Interviewer: The target is biliverdin-producing heme oxygenase from Capsulimonas: MSIELLRRETRQDHQRLEDRLDIHARCATARSYRRLLERFHGFYAPYEAALKRSASLLPDSLHWESRVRLPRLIDDLAAMGVPARQCERLARCPGAPRPETRAEILGCLYVTEGSTLGGQIIRRRIHEMYGSEAPPTAFFEGYGARTGSHWRALCAAIDGALLSPTEQEAMTRVAQGVFRTLETWLCDESPHEEFDA

The starting nanobody, numbered sequentially, is: QVQLVETGGGLVQAGGSLRLSCAASGNISSSFIVGWFRQAPGKQRELVAAIISGGIIRYADSVKGRFTISRDNTKGSVYLQMNSLKPEDTAVYYCAALSLRLFSPSDDYWGRGTQVTVSS

Predicted structure:
């Protein structure tokens, strides 16, 4: 019930992000791929910090500590020549969500956890296209073999939360906002290469 | 909702040439990877050549310098010119249009394939 509502009410924001992201173009060169990972770092670093502070509001069945993705992203950036100390100076997404209620956290997780299944397909495609020259893809591994079960556990938690109509509206609004924040953060800013002379 | 149809396969002697064509039943977005894959009996399907968004072209190492991929964006057709063919190029060749999505399943469109046989 709630997961179906959430999918329906975020469909337009979701589709617009996918169309504008153009993930194939981002993966086409080392420079554009590294930039994509840097932008993801700018989103996930403040987002996961905020989520960690609210983690006690999550059902135990979600196992928040098993869902932290930032370390894999840092590993990929290091392998591309951006060491951890340089990651600390990367730009941060000013719109990164700061959820404070269970409904808001579930809305955020719907979007960010939903990317883990697509990420595994992206990883497979990168390796098919580039073979031994593939860039590092640890971030796109998601949770490995547990990715499907982690997603199903989230869907069960959303449906089992018995959210009031007001809570469902807040969850939906936050999920829409996360899609829009990602769209702006990943897609609206001019790439540095457009300003190279 | 996109159908891909390959033509131009056949039998050719080693050192010969073939040109494969792929016709689409509709427009394929420029954000799709379009390209050619091949599968020999008992082997995994492998990349031959692909056009990535922005016009960047990728070739498998085994075909570089011998094969040329091109695309007519007006018609949506994709071509593979295969020169200096070797018996090792014998396979079923598939046209593919591959979208890549982060937050939903990717859309993959595959043709039925065309047989290329290179005799020694």

Designer: The structures and binding outcomes here are all computed predictions, not measured results.

Interviewer: What happens when the binder changes phenylalanine 103 to tryptophan, serine 104 to aspartate and serine 106 to asparagine?

Designer: The modelled interaction gets stronger, making this the current lead. Trp103 keeps phenylalanine's pocket, including target Leu17, Val111, Phe179 and Leu182, and trades a hydrogen bond to His14 for one to Val111's backbone. Its larger ring and NH group may suit that site, though the substitutions share the credit. Asp104 adds contact with target His14, while Asn106 has no stable partner.

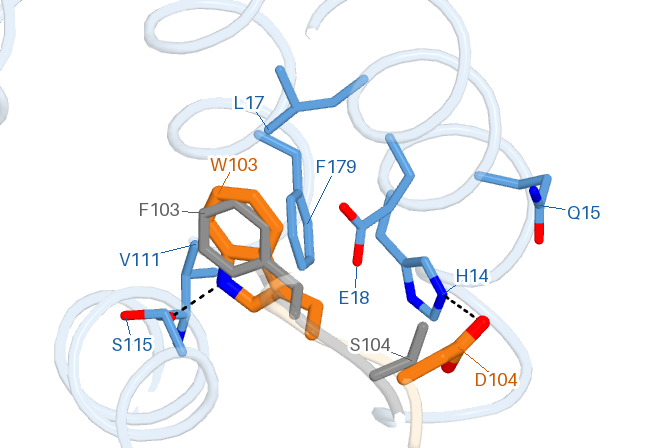
Phenylalanine 103 to tryptophan and serine 104 to aspartate near target His14 and Val111, with old side chains gray, new ones orange and target residues blue. Only one of the repeated predictions is pictured each time, with dashes for its possible hydrogen bonds; only those that persist from model to model count as bonds in the text.

Interviewer: What about phenylalanine 32 to tryptophan, isoleucine 52 to glutamine and leucine 102 to glycine?

Designer: They are expected to hurt badly, and the binder cannot be placed reliably. Leu102 lay against target Ile122 and Phe140, and Ile52 against target Met129, so lost hydrophobic contact is a plausible cause.

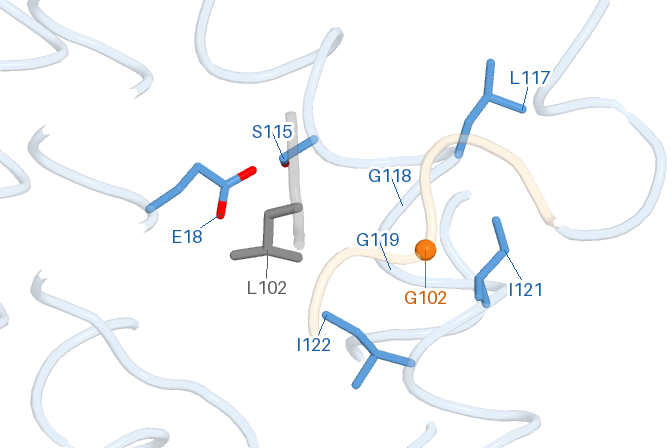
Leucine 102 to glycine, overlaid on the earlier pose, near target Ser115 and Ile122.

Interviewer: And serine 53 to glycine, leucine 102 to isoleucine and aspartate 107 to tyrosine?

Designer: The calculation favors this variant, which becomes the current lead. Ile102 stays hydrophobic, exchanging target Phe140 for Ile23. Gly53 gives up a hydrogen bond to target Asp22, and Tyr107 only grazes target Arg125. A new salt bridge from binder Arg101 to target Glu18 may contribute.

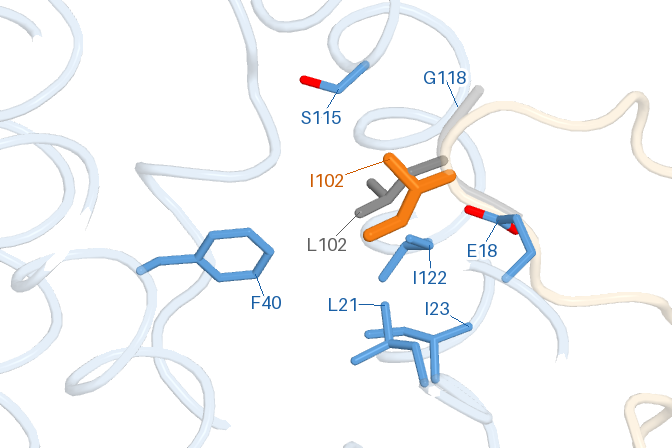
Leucine 102 to isoleucine among target Ile23, Ser115 and Ile122.

Interviewer: How do glycine 53 to alanine and leucine 100 to alanine fare?

Designer: They are expected to help, and both join the current lead. Ala53 adds packing against target His24. Ala100 also touches that histidine but gives up target Ile23, Ile122 and Arg125, so the contacts don't fully explain the gain.

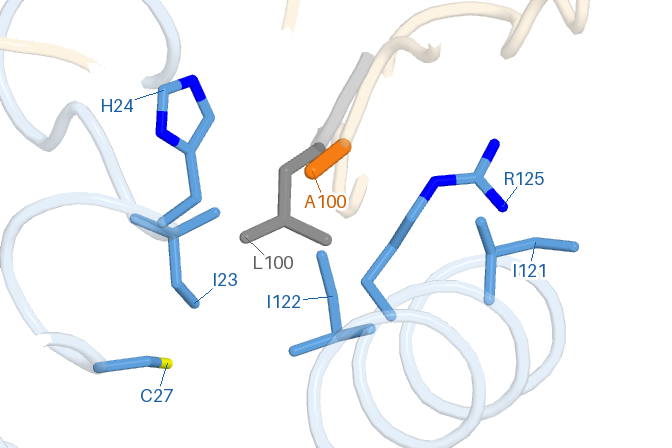
Leucine 100 to alanine beside target His24, Ile122 and Arg125.

Interviewer: What follows from serine 31 to tyrosine, alanine 50 to glycine and aspartate 104 to glutamate?

Designer: The modelled interaction gets weaker. Glu104 keeps much of aspartate's bonding, but Tyr31 loses the backbone hydrogen bond to target His24, and Gly50 lacks the methyl that touched target Met129. Those losses may be responsible.

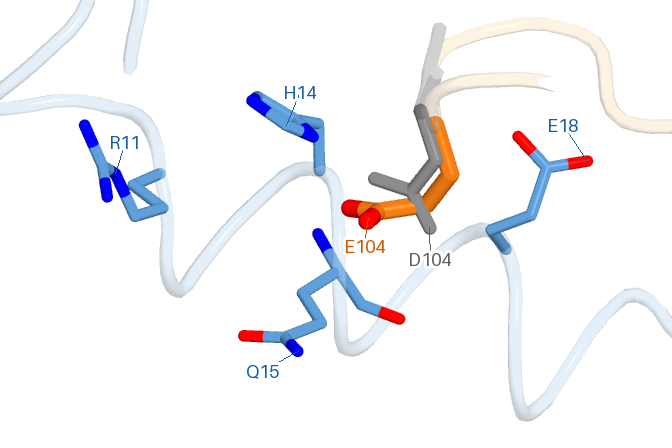
Aspartate 104 to glutamate near target His14, Gln15 and Glu18.

Interviewer: What of serine 31 to glycine, serine 99 to asparagine and tyrosine 107 to asparagine?

Designer: This variant is less likely to bind, by the model. Binder positions 31 and 99 lose their backbone hydrogen bonds to target His24 and Arg125, respectively. The side chains may matter indirectly, by shaping the loops that present those backbones.

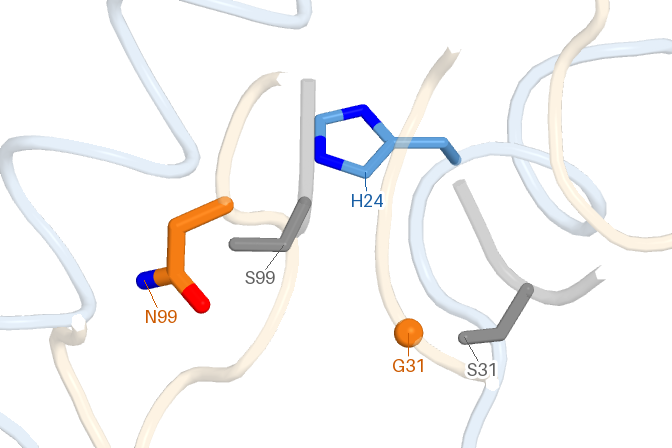
Serine 99 to asparagine and serine 31 to glycine, with target His24.

Interviewer: And leucine 98 to glutamine with isoleucine 102 to lysine?

Designer: The calculation strongly disfavors them and finds no dependable arrangement. Leu98 rested against target Arg125, and Ile102 between target Ile23 and Ile122. Burying lysine's charge among those isoleucines is probably costly, though its effect isn't isolated.

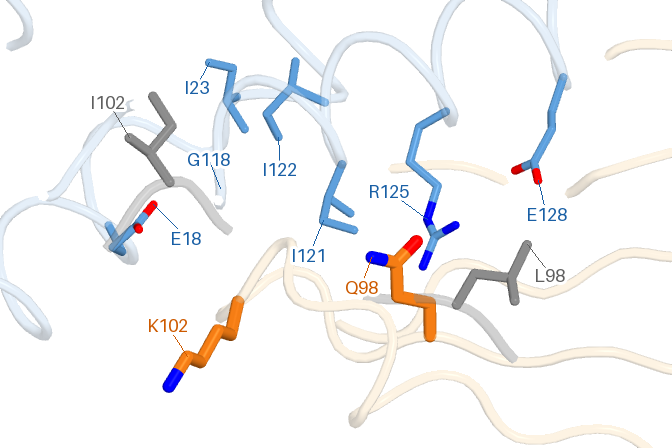
Isoleucine 102 to lysine and leucine 98 to glutamine, overlaid on the earlier pose, near target Ile122 and Arg125.

Interviewer: How about isoleucine 102 to serine with tryptophan 103 to phenylalanine?

Designer: Binding becomes far less likely, by the model, and the binder's position is uncertain. Phenylalanine cannot make tryptophan's hydrogen bond to target Val111, but it fits the pocket in the starting design. Suspicion therefore falls more on the small, polar Ser102.

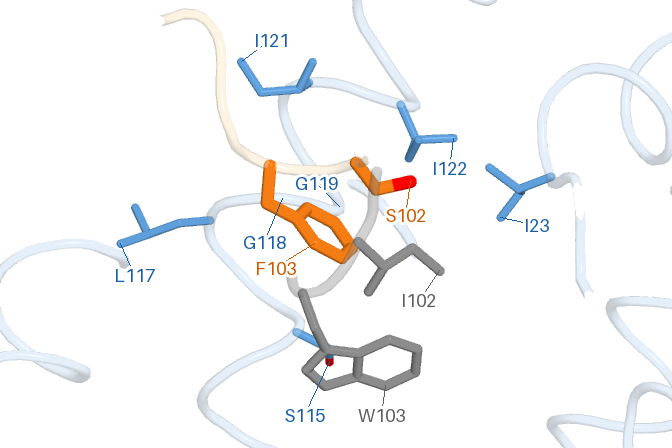
Tryptophan 103 to phenylalanine and isoleucine 102 to serine, overlaid on the earlier pose, near target Ser115 and Ile122.

Interviewer: What comes of serine 31 to leucine, leucine 98 to tyrosine and aspartate 104 to glutamine?

Designer: The modelled interaction gets much weaker. Tyr98 still meets target Arg125, but Leu31 loses the hydrogen bond to target His24, and Gln104 those to target His14 and Glu18. Loosening two polar anchors together may explain the drop.

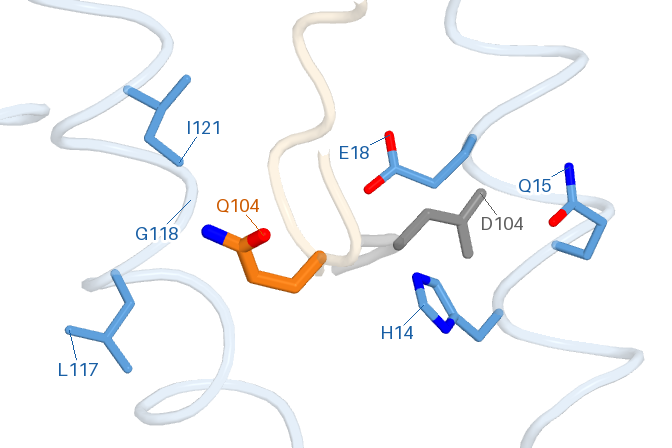
Aspartate 104 to glutamine near target His14, Glu18 and Leu117.

Interviewer: And leucine 98 to valine, serine 99 to leucine and arginine 101 to valine?

Designer: These are expected to hurt greatly, and no trustworthy complex emerges. In the current lead, Leu98 and Ser99 hold target Arg125, while Arg101 forms a salt bridge with target Asp19. Valine cannot supply that charge, which may be part of the cost.

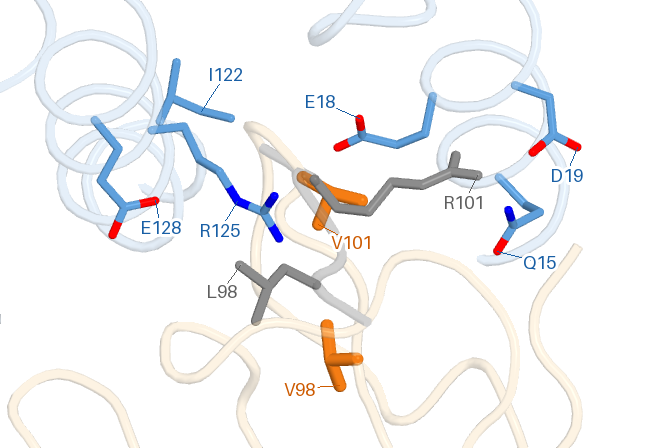
Arginine 101 to valine and leucine 98 to valine near target Asp19 and Arg125.

Interviewer: What about isoleucine 33 to leucine, asparagine 106 to lysine and aspartate 108 to glutamate?

Designer: This variant is heavily disfavored by the calculation. Leu33 loses isoleucine's contacts with target His24, Arg125 and Met129, and Lys106 leaves target Ile121. Glu108 keeps the salt bridge to target Arg125 but not Arg124. Even similar side chains may differ too much in shape or reach.

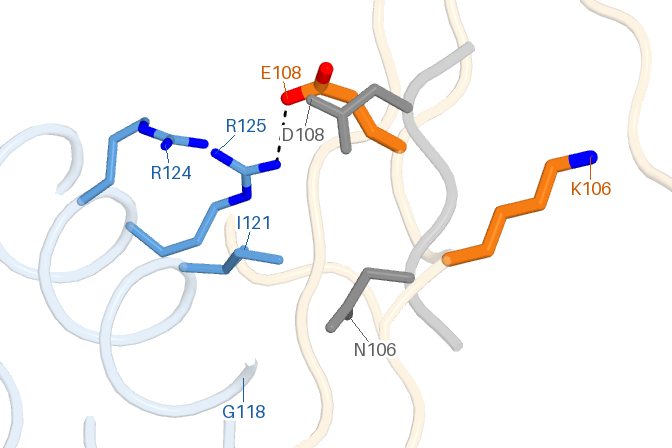
Aspartate 108 to glutamate and asparagine 106 to lysine near target Ile121, Arg124 and Arg125.

Interviewer: How do isoleucine 33 to arginine, arginine 58 to tyrosine and leucine 98 to isoleucine fare?

Designer: By the model, the variant is much less likely to bind, with no convincing placement. Arg58 hydrogen-bonded to the backbone of target Met129 and leaned on Tyr130. Tyrosine may not reproduce that, and Arg33 would bring positive charge near target Arg125.

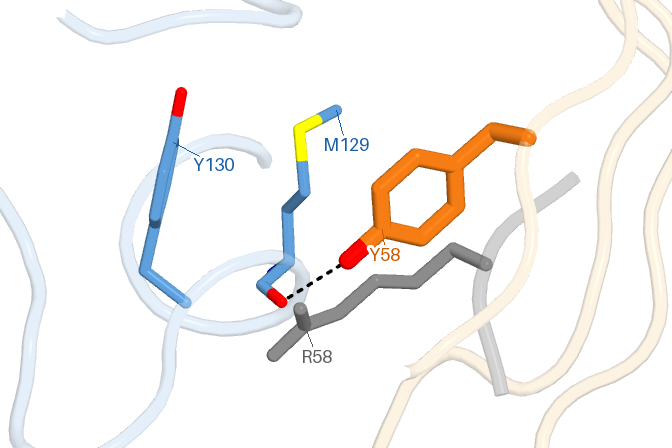
Arginine 58 to tyrosine beside target Met129 and Tyr130.

Interviewer: And isoleucine 52 to threonine with alanine 100 to methionine?

Designer: The pair is expected to hurt considerably. Met100 gains contact with target Arg125, but Thr52 only brushes target His24 and Met129, where isoleucine sat snugly. Binder Ala53 also loses its packing against that histidine, so a looser fit there may outweigh the gain.

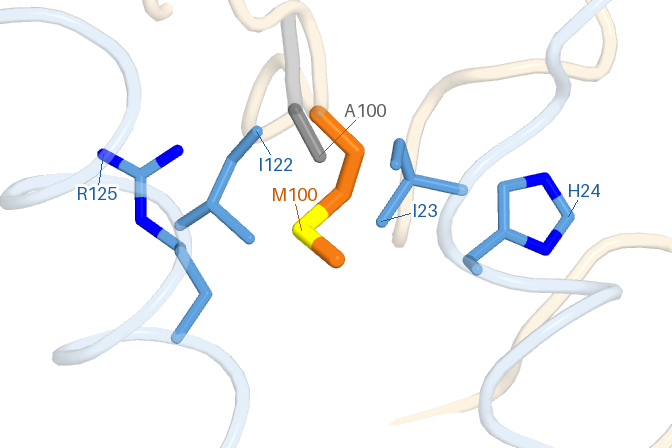
Alanine 100 to methionine near target His24 and Arg125.

Interviewer: What happens with arginine 101 to phenylalanine, aspartate 104 to isoleucine and tyrosine 107 to alanine?

Designer: The modelled interaction weakens. Phe101 and Ile104 still touch target Glu18, but the salt bridge to target Asp19 and the hydrogen bond to His14 disappear. Nonpolar contact seems not to replace both together.

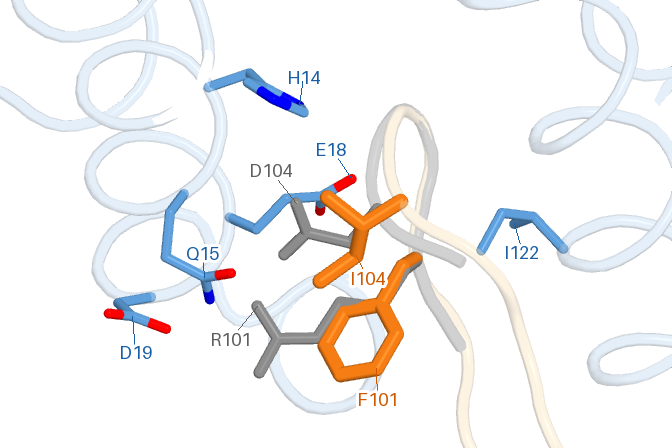
Aspartate 104 to isoleucine and arginine 101 to phenylalanine near target His14, Glu18 and Asp19.

Interviewer: What of arginine 58 to lysine, aspartate 104 to tryptophan and tyrosine 107 to arginine?

Designer: The calculation disfavors them. Lys58 keeps the bond to target Met129, and Trp104 reaches target Tyr110, Trp151 and Phe179. However, binder Ser99 and Arg101 lose their links to target Arg125 and Asp19, suggesting that the loop shifts at a cost.

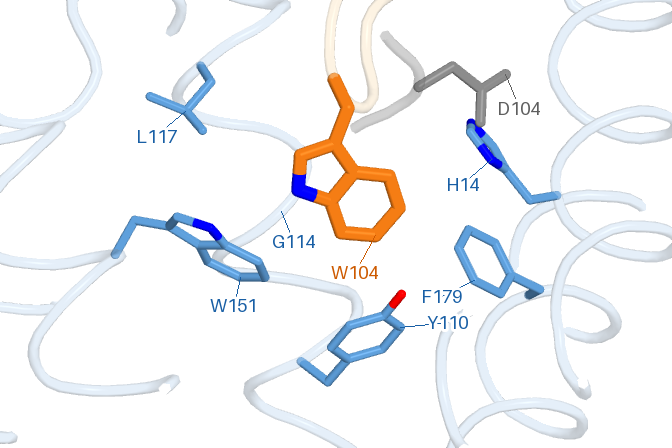
Aspartate 104 to tryptophan near target Tyr110, Trp151 and Phe179, with the old binder overlaid on the new pose.

Interviewer: And alanine 53 to threonine, arginine 101 to tyrosine and isoleucine 102 to phenylalanine?

Designer: Predicted binding is about the same, so the current lead stays. Phe102 extends to target Leu21, Phe40 and Phe140. Meanwhile, Tyr101 loses the salt bridge to target Asp19, and Thr53 trades target His24 for Asp22. The gains and losses may cancel.

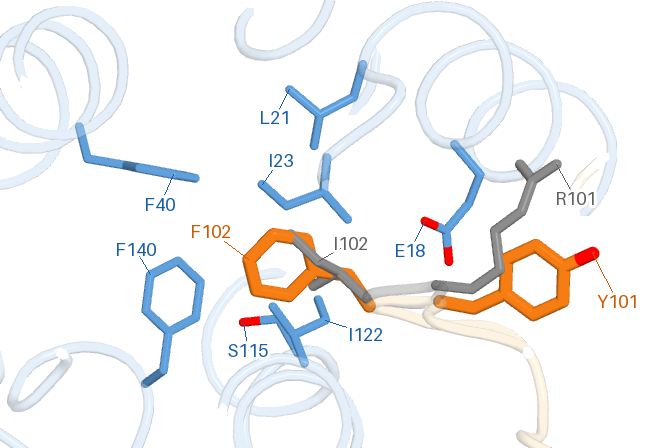
Isoleucine 102 to phenylalanine and arginine 101 to tyrosine near target Glu18, Phe40 and Phe140.

Interviewer: How about serine 31 to glycine, alanine 100 to aspartate and aspartate 104 to serine?

Designer: The modelled interaction becomes far weaker. Asp100 sits near target Asp22, where the like charges probably repel, and Gly31 loses the hydrogen bond to target His24. Ser104 keeps the bonds to target His14 and Glu18, making it a less obvious cause.

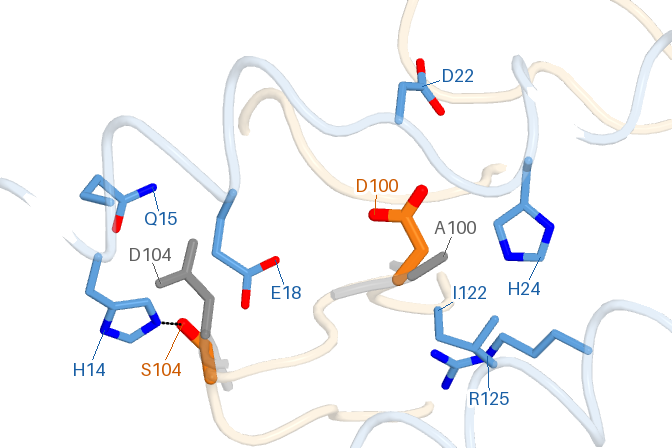
Aspartate 104 to serine and alanine 100 to aspartate near target His14, Glu18 and Asp22.

Interviewer: What comes of isoleucine 52 to methionine, leucine 98 to phenylalanine and aspartate 104 to leucine?

Designer: They are expected to hurt substantially. Phe98 retains contact with target Arg125, but Met52 loses target His24. Leu104 touches target Leu117 instead of bonding to His14 and Glu18, and binder Arg101 loses its salt bridge, which suggests a displaced loop.

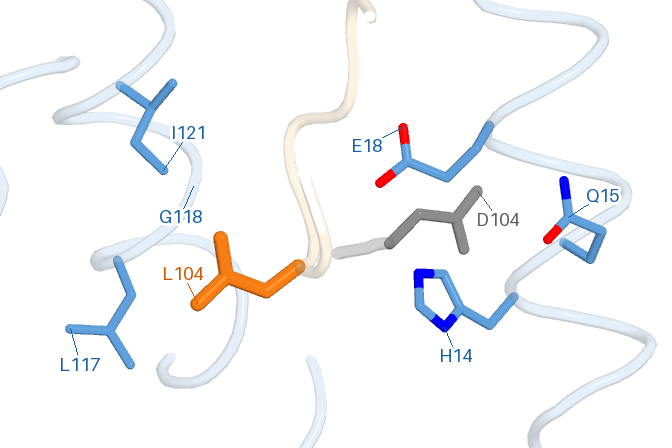
Aspartate 104 to leucine near target His14, Glu18 and Leu117.

Interviewer: Which design comes out best overall?

Designer: The one carrying Ala53, Ala100, Ile102, Trp103, Asp104, Asn106 and Tyr107. By the model, it is far more likely to bind than the start, and its interface is confidently predicted: QVQLVETGGGLVQAGGSLRLSCAASGNISSSFIVGWFRQAPGKQRELVAAIIAGGIIRYADSVKGRFTISRDNTKGSVYLQMNSLKPEDTAVYYCAALSARIWDPNYDYWGRGTQVTVSS

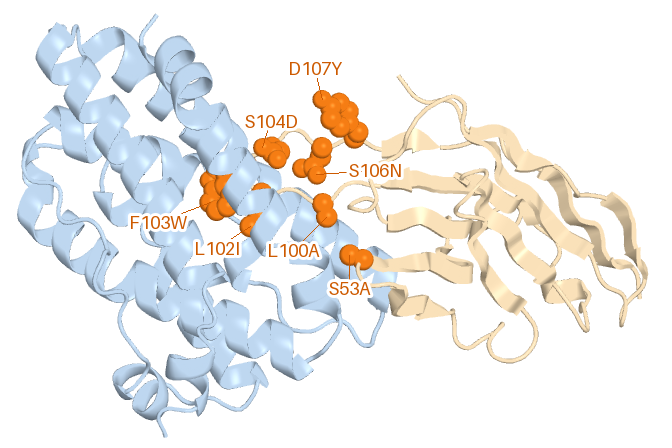
The final complex, with the target pale blue, the binder pale orange and side chains that differ from the start as orange spheres.

Interviewer: So what does this target want from a binder?

Designer: The substitutions come in groups, so individual preferences are inferences. In the binder's CDR3 loop, the predictions favor tryptophan at 103 for the target's Val111 and Phe179 pocket, and a hydrophobic residue at 102, whether isoleucine, leucine or phenylalanine. Around these, they favor a small Ala100, Leu98 against target Arg125, and polar anchors: Asp104 to target His14, Arg101 to target Asp19, and Asp108 to target Arg124 and Arg125. At the target's His24 and Met129 patch, they favor keeping binder Ser31, Ile33, Ala50, Ile52 and Arg58.

The predictions argue against glycine or polar residues at 102, negative charge at 100, replacing Leu98 or Asp104, and added bulk that comes at the expense of existing hydrogen bonds and salt bridges.